# A nanobody interface with an *Escherichia coli* transposase family protein

The target, a transposase family protein from *Escherichia coli* or possibly one domain of it, had the sequence: MELKKLMEHISIIPDYRQAWKVEHKLSDILLLTICAVISGAEGWEDIEDLGETHLNFLKQYGDFENGIPVHDTIARVVAGAYTLL

The starting nanobody (VHH) had the sequence: QVQLQESGGGLVQAGGSLRLSCAASGSIAHGYMRTWYRQAPGKQREWVATMIVDELLPYASSVEGRFTLSRDNAKNTVYLQMNSLKPEDTAVYYCNLLYDYDAYWGQGTQVTVSS

In silico complex, binder last:
């Protein structure tokens, strides 16, 4: 699966949060989460850790100039995405 | 408190089919992230398929076209339909649930494919 095609699928998911209150877009957090899960992440802390380890790779496809969000933020944002879908 | 129970594993000849189930108990919403992994003896755990809410992610290339993810919201259960099974599919299959701020794992179900 090409990562570019994955980004096309997740980029159409609307971000439910107010834009001025967020440091990372929903599409970037979903990119991080999905890539980590495919790499074998076991939970939310593992998703954060894999993001930190692969930060330079993730920067090629998403805006991670401010680094990787903490795992509680990742979990909260993904949980909120459930309520929109 | 959420608990996952996998079932449906067993012994099957190459070319056969099995349907794995991952039932979630407890009070959870149906909008969550469910993943199947598998691990063969002496190998690293391999991602198989993921479902976010009702959206299916692409499958692992090793199982694409043969495995199908589906769900029954009334039973809080996700299924992995496994067709055209190969000996290489022999592994313990694990269900993972990312829900709220936690991660939940089942105990795994053994799938053995004889040649």
């Amino acid at each position: 699966m090409e990562l570019k095609k994955l980004m096309e699928h997740i980029s159409i998911i609307p971000d439910y949060r107010q834009a001025w209150k967020v440091e990372h877009k929903l599409s970037d957090i979903l990119l991080l989460t999905i890539c980590a899960v495919i790499s074998g992440a076991e939970g939310w802390e593992d998703i954060e850790d894999l993001g930190e380890t692969h930060l330079n790779f993730l920067k090629q496809y998403g805006d991670f100039e401010n680094g990787i969000p903490v795992h509680d933020t990742i979990a909260r944002v993904v949980a909120g995405a459930y309520t929109l879908l | 408190q959420v608990q996952l129970q996998e079932s449906g594993g067993g012994l099957v000849q190459a070319g056969g089919s099995l349907r794995l189930s991952c039932a979630a108990s407890g009070s959870i919403a149906h909008g969550y992230m469910r993943t199947w992994y598998r691990q063969a003896p002496g190998k690293q755990r391999e991602w198989v398929a993921t479902m976010i809410v009702d959206e299916l992610l692409p499958y692992a290339s090793s199982v694409e076209g043969r495995f199908t993810l589906s769900r029954d919201n009334a039973k809080n259960t996700v299924y992995l339909q496994m067709n055209s099974l190969k000996p290489e599919d022999t592994a313990v299959y694990y269900c993972n649930l990312l829900y709220d701020y936690d991660a939940y794992w089942g105990q795994g179900t053994q799938v053995t494919v004889s040649s």

Residues are numbered sequentially along each chain, without an antibody scheme. The target site was largely helical, with hydrophobic residues including L6, I10, I13, L30, I34, V37 and I38, a loop from G40 to G43 leading into W44, and a C-terminal stretch from D72 to L85.

In the starting binder, framework residues Y37 and R45 hydrogen-bonded to the backbone of target V37 and G40, respectively, and R45 formed a salt bridge with target E42. CDR1 and CDR2 lay against the target's helices, while CDR3 gathered around its W44.

All structures and outcomes described here were computed from predicted interfaces, and none was measured. Each round introduced mutations into the best design so far, called the incumbent.

## CDR1 and CDR2 against the helices

In round 1, the A29D and M33L mutant was predicted to bind far more avidly than the starting design. In CDR1, M33 had packed against target T33 and V37, whereas L33 met T33 and V78. D29 grazed target Y82, where alanine had made no stable contact. Elsewhere, binder H30 settled against target A79, G31 formed a backbone-to-backbone hydrogen bond with A79, and L56 reached target H9 as L57 left target I34. The less flexible leucine may have helped reseat the loops, although neither mutation was tested alone. Both were carried forward.

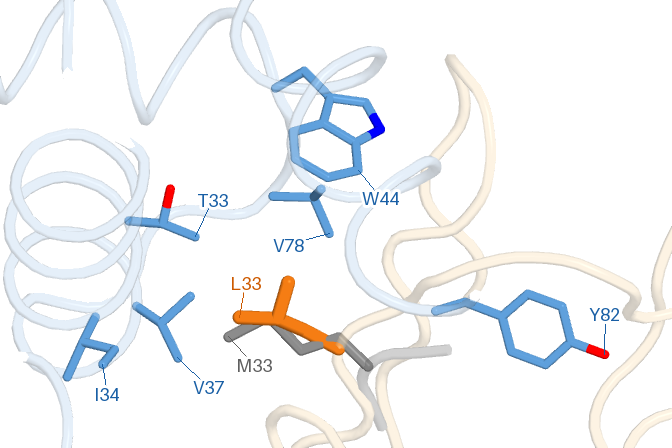
M33L is shown with the old side chain in gray, the new one in orange, and target residues including T33, V37 and V78 in blue. In every panel, a dashed line is a polar contact in that particular model; the text counts only contacts that most of the models share.

Round 2 indicated that V53F, P58M and D100G would probably improve binding. In CDR2, V53 had reached only target L85, but F53 also covered L30, V78, A81 and Y82. M58 kept proline's contact with target L6 and added M1, I34 and I38. Larger nonpolar side chains plausibly filled this hydrophobic surface better. In CDR3, G100 preserved the backbone hydrogen bond to target W44. Binder Y37 gained packing against target G40 and W105 bonded to the backbone of target E42, while L33 left target V78. This variant became the incumbent.

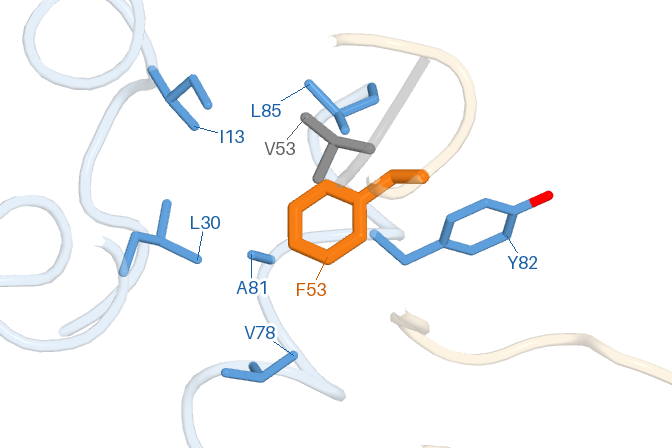
V53F is shown among target L30, V78, A81, Y82 and L85.

## The surfaces around target W44 and A79

In round 3, the G31F, L98I and D102L variant was modelled as a far worse binder and was discarded. F31 lost glycine's backbone bond to target A79 and only brushed Y82. In CDR3, I98 kept leucine's contact with target W44 but not G43, and L102 barely reached W44, to which the D102 backbone had bonded. Binder F53 gained target I13, while L33 lost target T33. The missing hydrogen bonds suggest that the new residues disfavored the loop shapes that supported them.

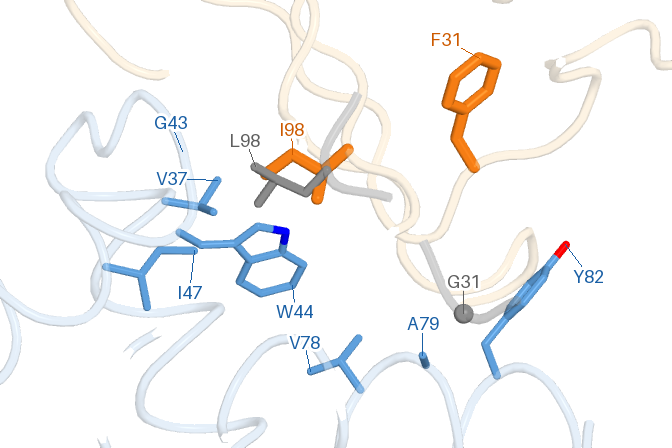
L98I and G31F are shown with target G43, W44, A79 and Y82.

With L98K and Y99W engineered into CDR3 in round 4, the nanobody was expected to be a far looser partner, and the incumbent stood. L98 had packed against target G43 and W44, and Y99 had grazed W44. The variant could not be placed reliably, so a penalty for burying lysine's charge remains an inference.

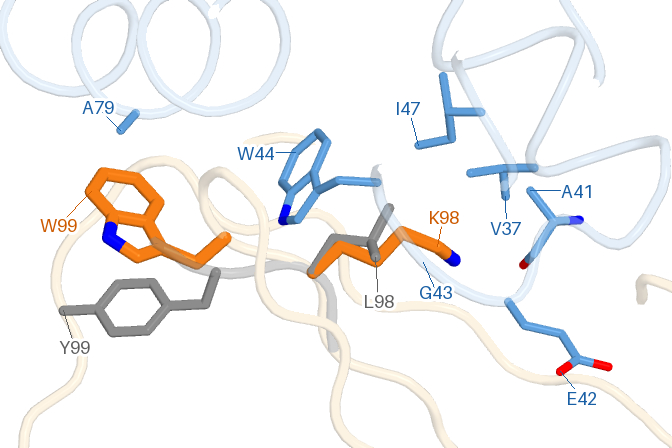
L98K and Y99W are laid onto the earlier pose beside target E42, G43 and W44.

The H30Y, Y32I and F53Y mutant of round 5 was predicted to bind about as well as the incumbent, which was retained. The CDR1 positions exchanged partners: residue 30 moved from target A79 to Y82, and residue 32 from Y82 to A79. Y53 kept most of phenylalanine's packing, traded target A81 for I13, and hydrogen-bonded to the V78 backbone. Either aromatic ring therefore seemed acceptable, although opposing effects could have cancelled.

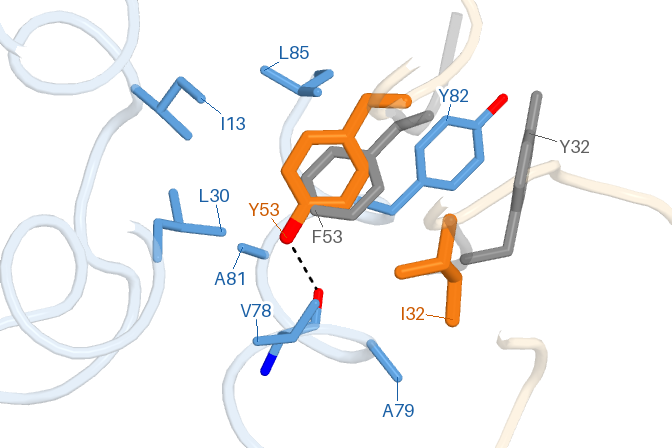
F53Y and Y32I are shown with target I13, V78, A79 and Y82.

## CDR2 near target H9 and CDR3 near target W44

In round 6, modelling indicated that L56T and Y99V would severely compromise binding, and neither was kept. Binder L56 had rested on target H9 and Y99 had lightly touched target W44, but no dependable pose emerged for the variant. Both replacements are smaller and branch at the β-carbon, which might have reduced packing or altered the loops.

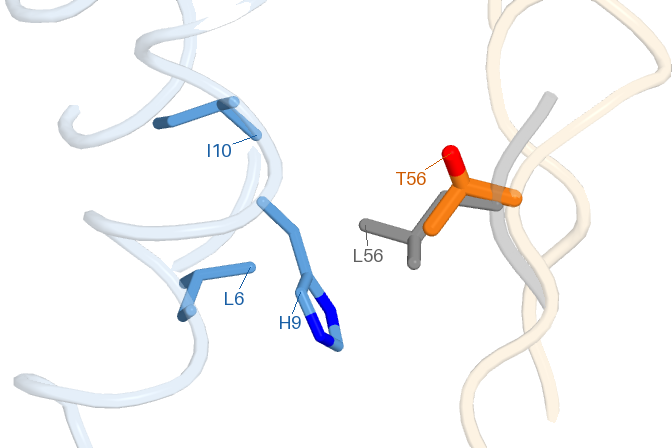
L56T is laid onto the earlier pose near target L6, H9 and I10.

The E55V, L56V and L98V variant of round 7 was computed to be a much worse binder and was set aside. The original residues had packed against target L85, H9, and G43 with W44, respectively. The new arrangement was uncertain. Valine preserves leucine's hydrophobicity, so lost reach is one possible explanation.

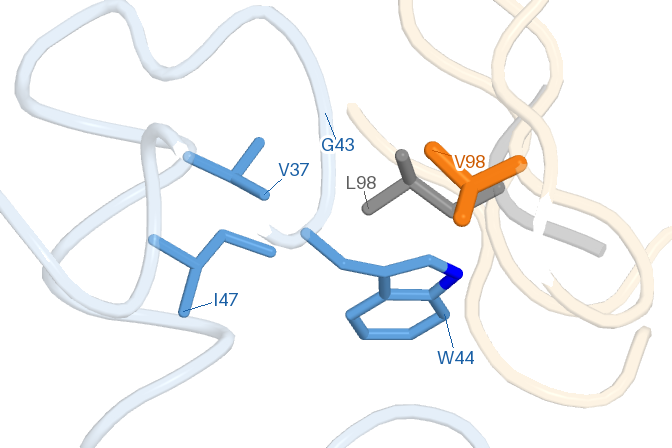
L98V is shown with target V37, G43, W44 and I47.

Introducing Y99M and G100I in round 8 was expected to give the target a far looser partner, leaving the incumbent in place. M99 made a backbone hydrogen bond to target W44, which tyrosine had only grazed, while I100 gave up glycine's bond to W44 and packed against A79. Binder D102 also lost its bond to W44, and Y101 left target D72 and A75, although L33 gained target V37. CDR3 appeared to have rearranged, perhaps to accommodate isoleucine's bulk.

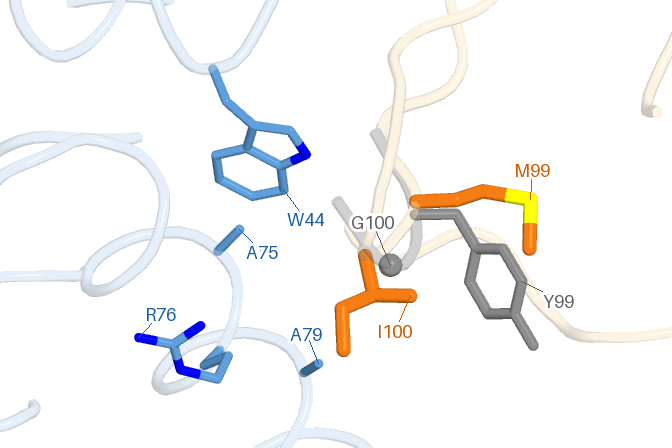
G100I and Y99M are shown with target W44, A75, R76 and A79.

## The CDR1 and CDR3 backbones

In round 9, the H30D and G31N mutant was predicted to bind much less avidly and was dropped. H30 had packed against target A79, whereas D30 packed against and hydrogen-bonded to Y82. N31 lost glycine's backbone bond to A79 without finding a stable replacement, and binder L33 left target T33. The resemblance to round 3 suggests that glycine allowed CDR1 a close approach that side chains hindered.

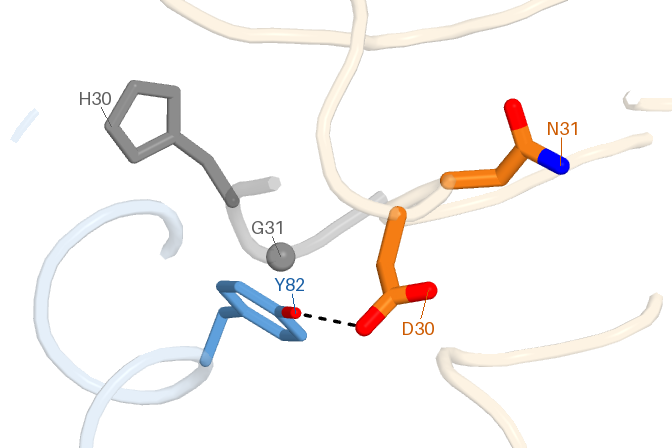
G31N and H30D are shown near target Y82, with the old binder laid onto the new pose.

Round 10 predicted that L98R and G100D would greatly weaken binding, so neither was adopted. L98 had packed against target G43 and W44, and the G100 backbone had bonded to W44, but the variant had no reliable placement. Because aspartate had supported that bond in the starting design, the large, charged arginine was the likelier cause, though it was not isolated.

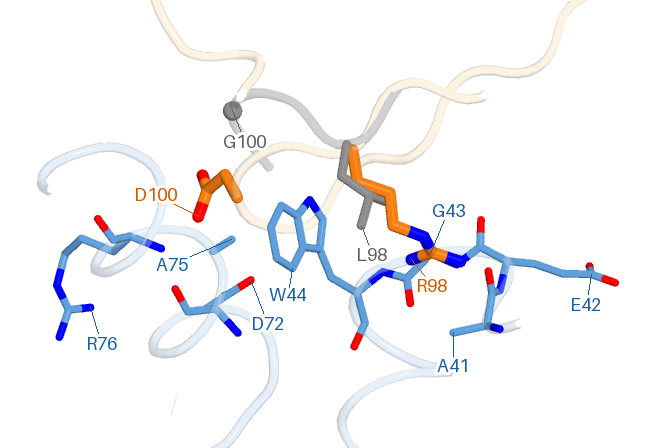
L98R and G100D are laid onto the earlier pose near target G43, W44, D72 and R76.

The I28R, D102Y and A103N variant of round 11 was modelled as a far poorer binder, and the incumbent remained. I28 in CDR1 had lacked a stable contact, while in CDR3 the D102 backbone had bonded to target W44 and A103 had brushed E42 and G43. Larger side chains may have disturbed CDR3, but there was no trustworthy pose to show this.

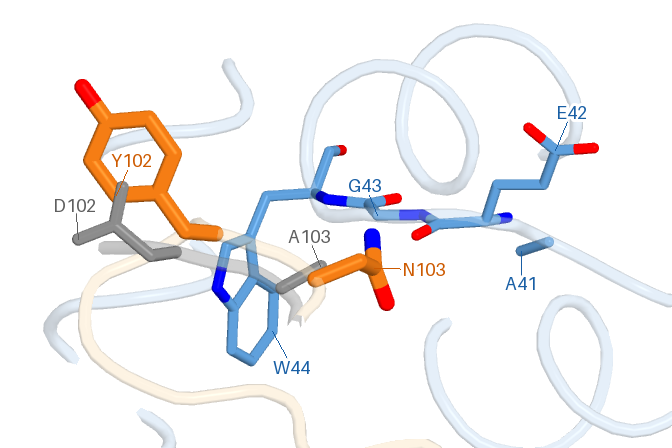
A103N and D102Y are laid onto the earlier pose beside target A41, E42, G43 and W44.

## Aromatic packing around target Y82 and W44

With Y32F, L98A and Y99W in round 12, the nanobody was expected to hold the target far more loosely, and the variant was rejected. Binder Y32 had packed against target Y82, L98 against G43 and W44, and Y99 marginally against W44. The new contacts could not be established, so the lost hydroxyl, the truncated leucine and the larger ring all remained possible causes.

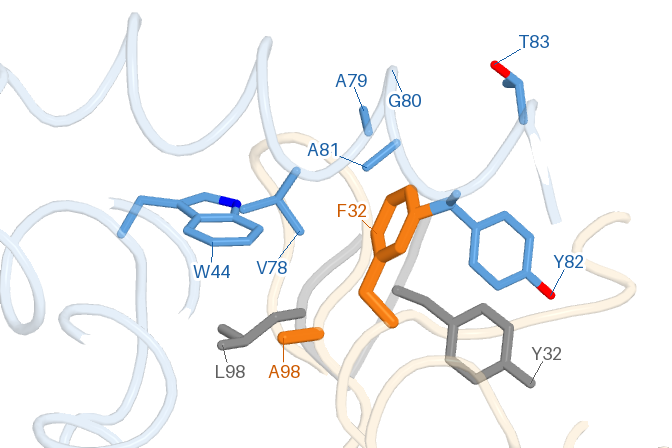
Y32F and L98A are shown with target W44, V78, A79 and Y82.

In round 13, the F53I and Y99W mutant was predicted to bind far less avidly and was not kept. F53 had spanned target L30, V78, A81, Y82 and L85, while Y99 had only skimmed W44. No convincing pose was found. Isoleucine may have covered the patch poorly, but Y99W had also appeared in rounds 4 and 12 and could itself have been responsible.

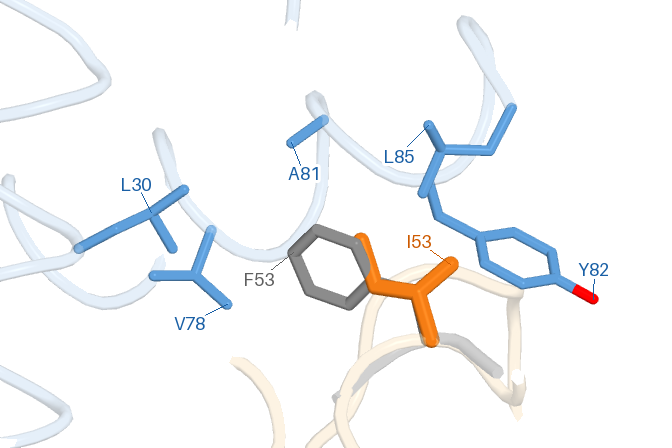
F53I is laid onto the earlier pose among target L30, V78, A81, Y82 and L85.

## CDR2 along the target's N-terminal region

Modelling in round 14 indicated that I52L and E55I would probably improve binding. I52 had packed against target I34, whereas L52 lightly touched I10, I13, L30 and I34. Position 55 moved from target L85 to I13. Replacing a carboxylate with a hydrocarbon plausibly suited these nonpolar surroundings, although the two contributions could not be separated. Both mutations entered the incumbent.

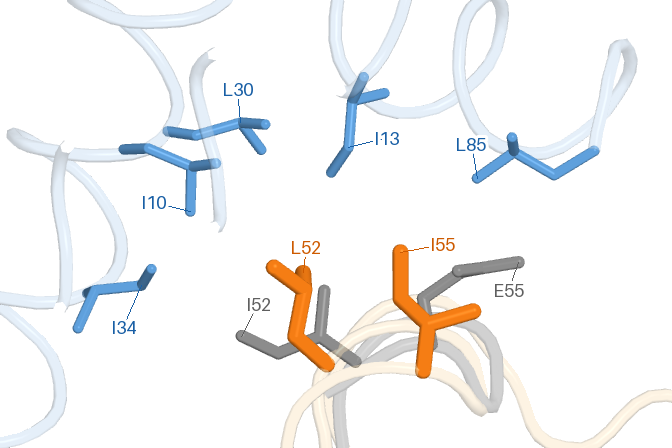
I52L and E55I are shown with target I10, I13, L30, I34 and L85.

The L52Y and Y99T variant of round 15 was computed to be a far worse binder and was discarded. Y52 replaced leucine's light contacts with packing against target I13, L30 and V78 and a hydrogen bond to the V78 backbone. T99 still grazed target W44 but no longer Y82. Binder I55, M58 and L98 gained target L85, L6 and G43, respectively, but Y32, L33 and F53 lost target Y82, T33 and V78. The new tyrosine may have made its contacts at its neighbors' expense, or the loss of Y99 may have unsettled the loops.

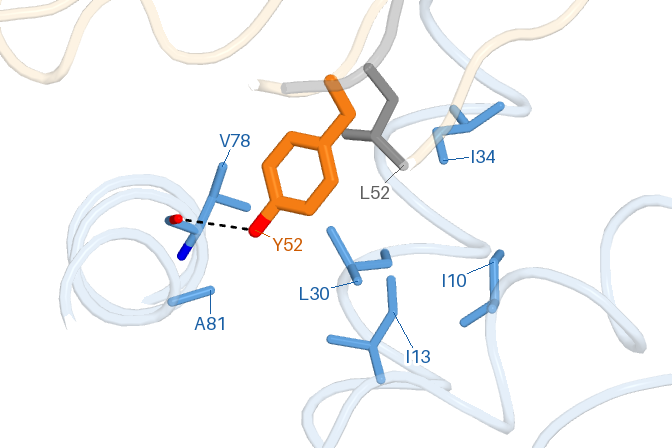
L52Y is shown among target I13, L30, I34 and V78.

Engineering in L56S, N96Y and D102V in round 16 was expected to yield a much looser partner, and the incumbent stood. Binder L56 had packed against target H9, while in CDR3 N96 had brushed target E42 and the D102 backbone had bonded to W44. The variant could not be positioned with confidence, leaving lost packing and a crowded CDR3 as conjectures.

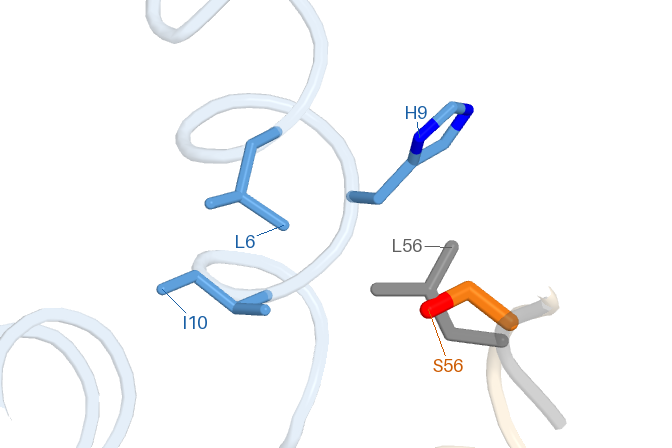
L56S is laid onto the earlier pose near target L6, H9 and I10.

## The whole interface

The best design combined A29D, M33L, I52L, V53F, E55I, P58M and D100G. It had a confidently modelled interface and was predicted to bind far better than the start.

Its sequence was: QVQLQESGGGLVQAGGSLRLSCAASGSIDHGYLRTWYRQAPGKQREWVATMLFDILLMYASSVEGRFTLSRDNAKNTVYLQMNSLKPEDTAVYYCNLLYGYDAYWGQGTQVTVSS

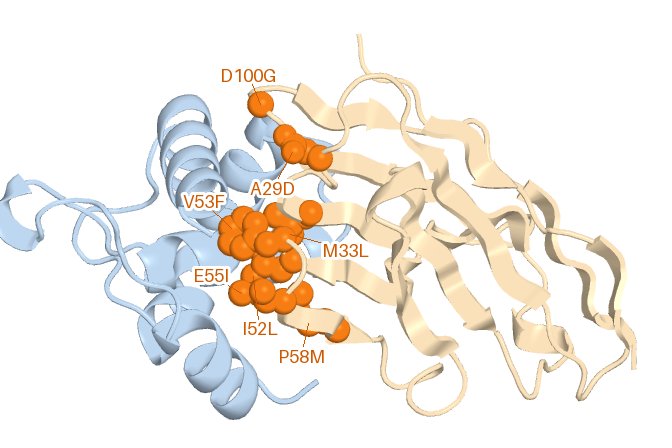
The final complex is shown with the target in pale blue, the binder in pale orange, and side chains that differ from the start as orange spheres.

The predictions favored a hydrophobic CDR2, with an aromatic ring at binder position 53 against target V78, A81, Y82 and L85, aliphatic residues at 52, 55 and 56, and methionine at 58. In CDR1 they favored D29 and L33 together, with glycine at 31, although its bond to target A79 was not among the final contacts. Binder L98 and the backbones of G100 and D102 held target W44, while the unmutated framework residues Y37, R45, W47 and W105 engaged the target from V37 to E42.

The predictions disfavored every variant that replaced binder G31, L56, L98, Y99 or D102, as well as those carrying tyrosine at 52 or isoleucine at 100. The sparse contacts of Y99 did not explain its apparent sensitivity, and because mutations always came in groups, each assignment is an inference. Overall, the models favored adding nonpolar packing through CDR2 while preserving the shapes of CDR1 and CDR3.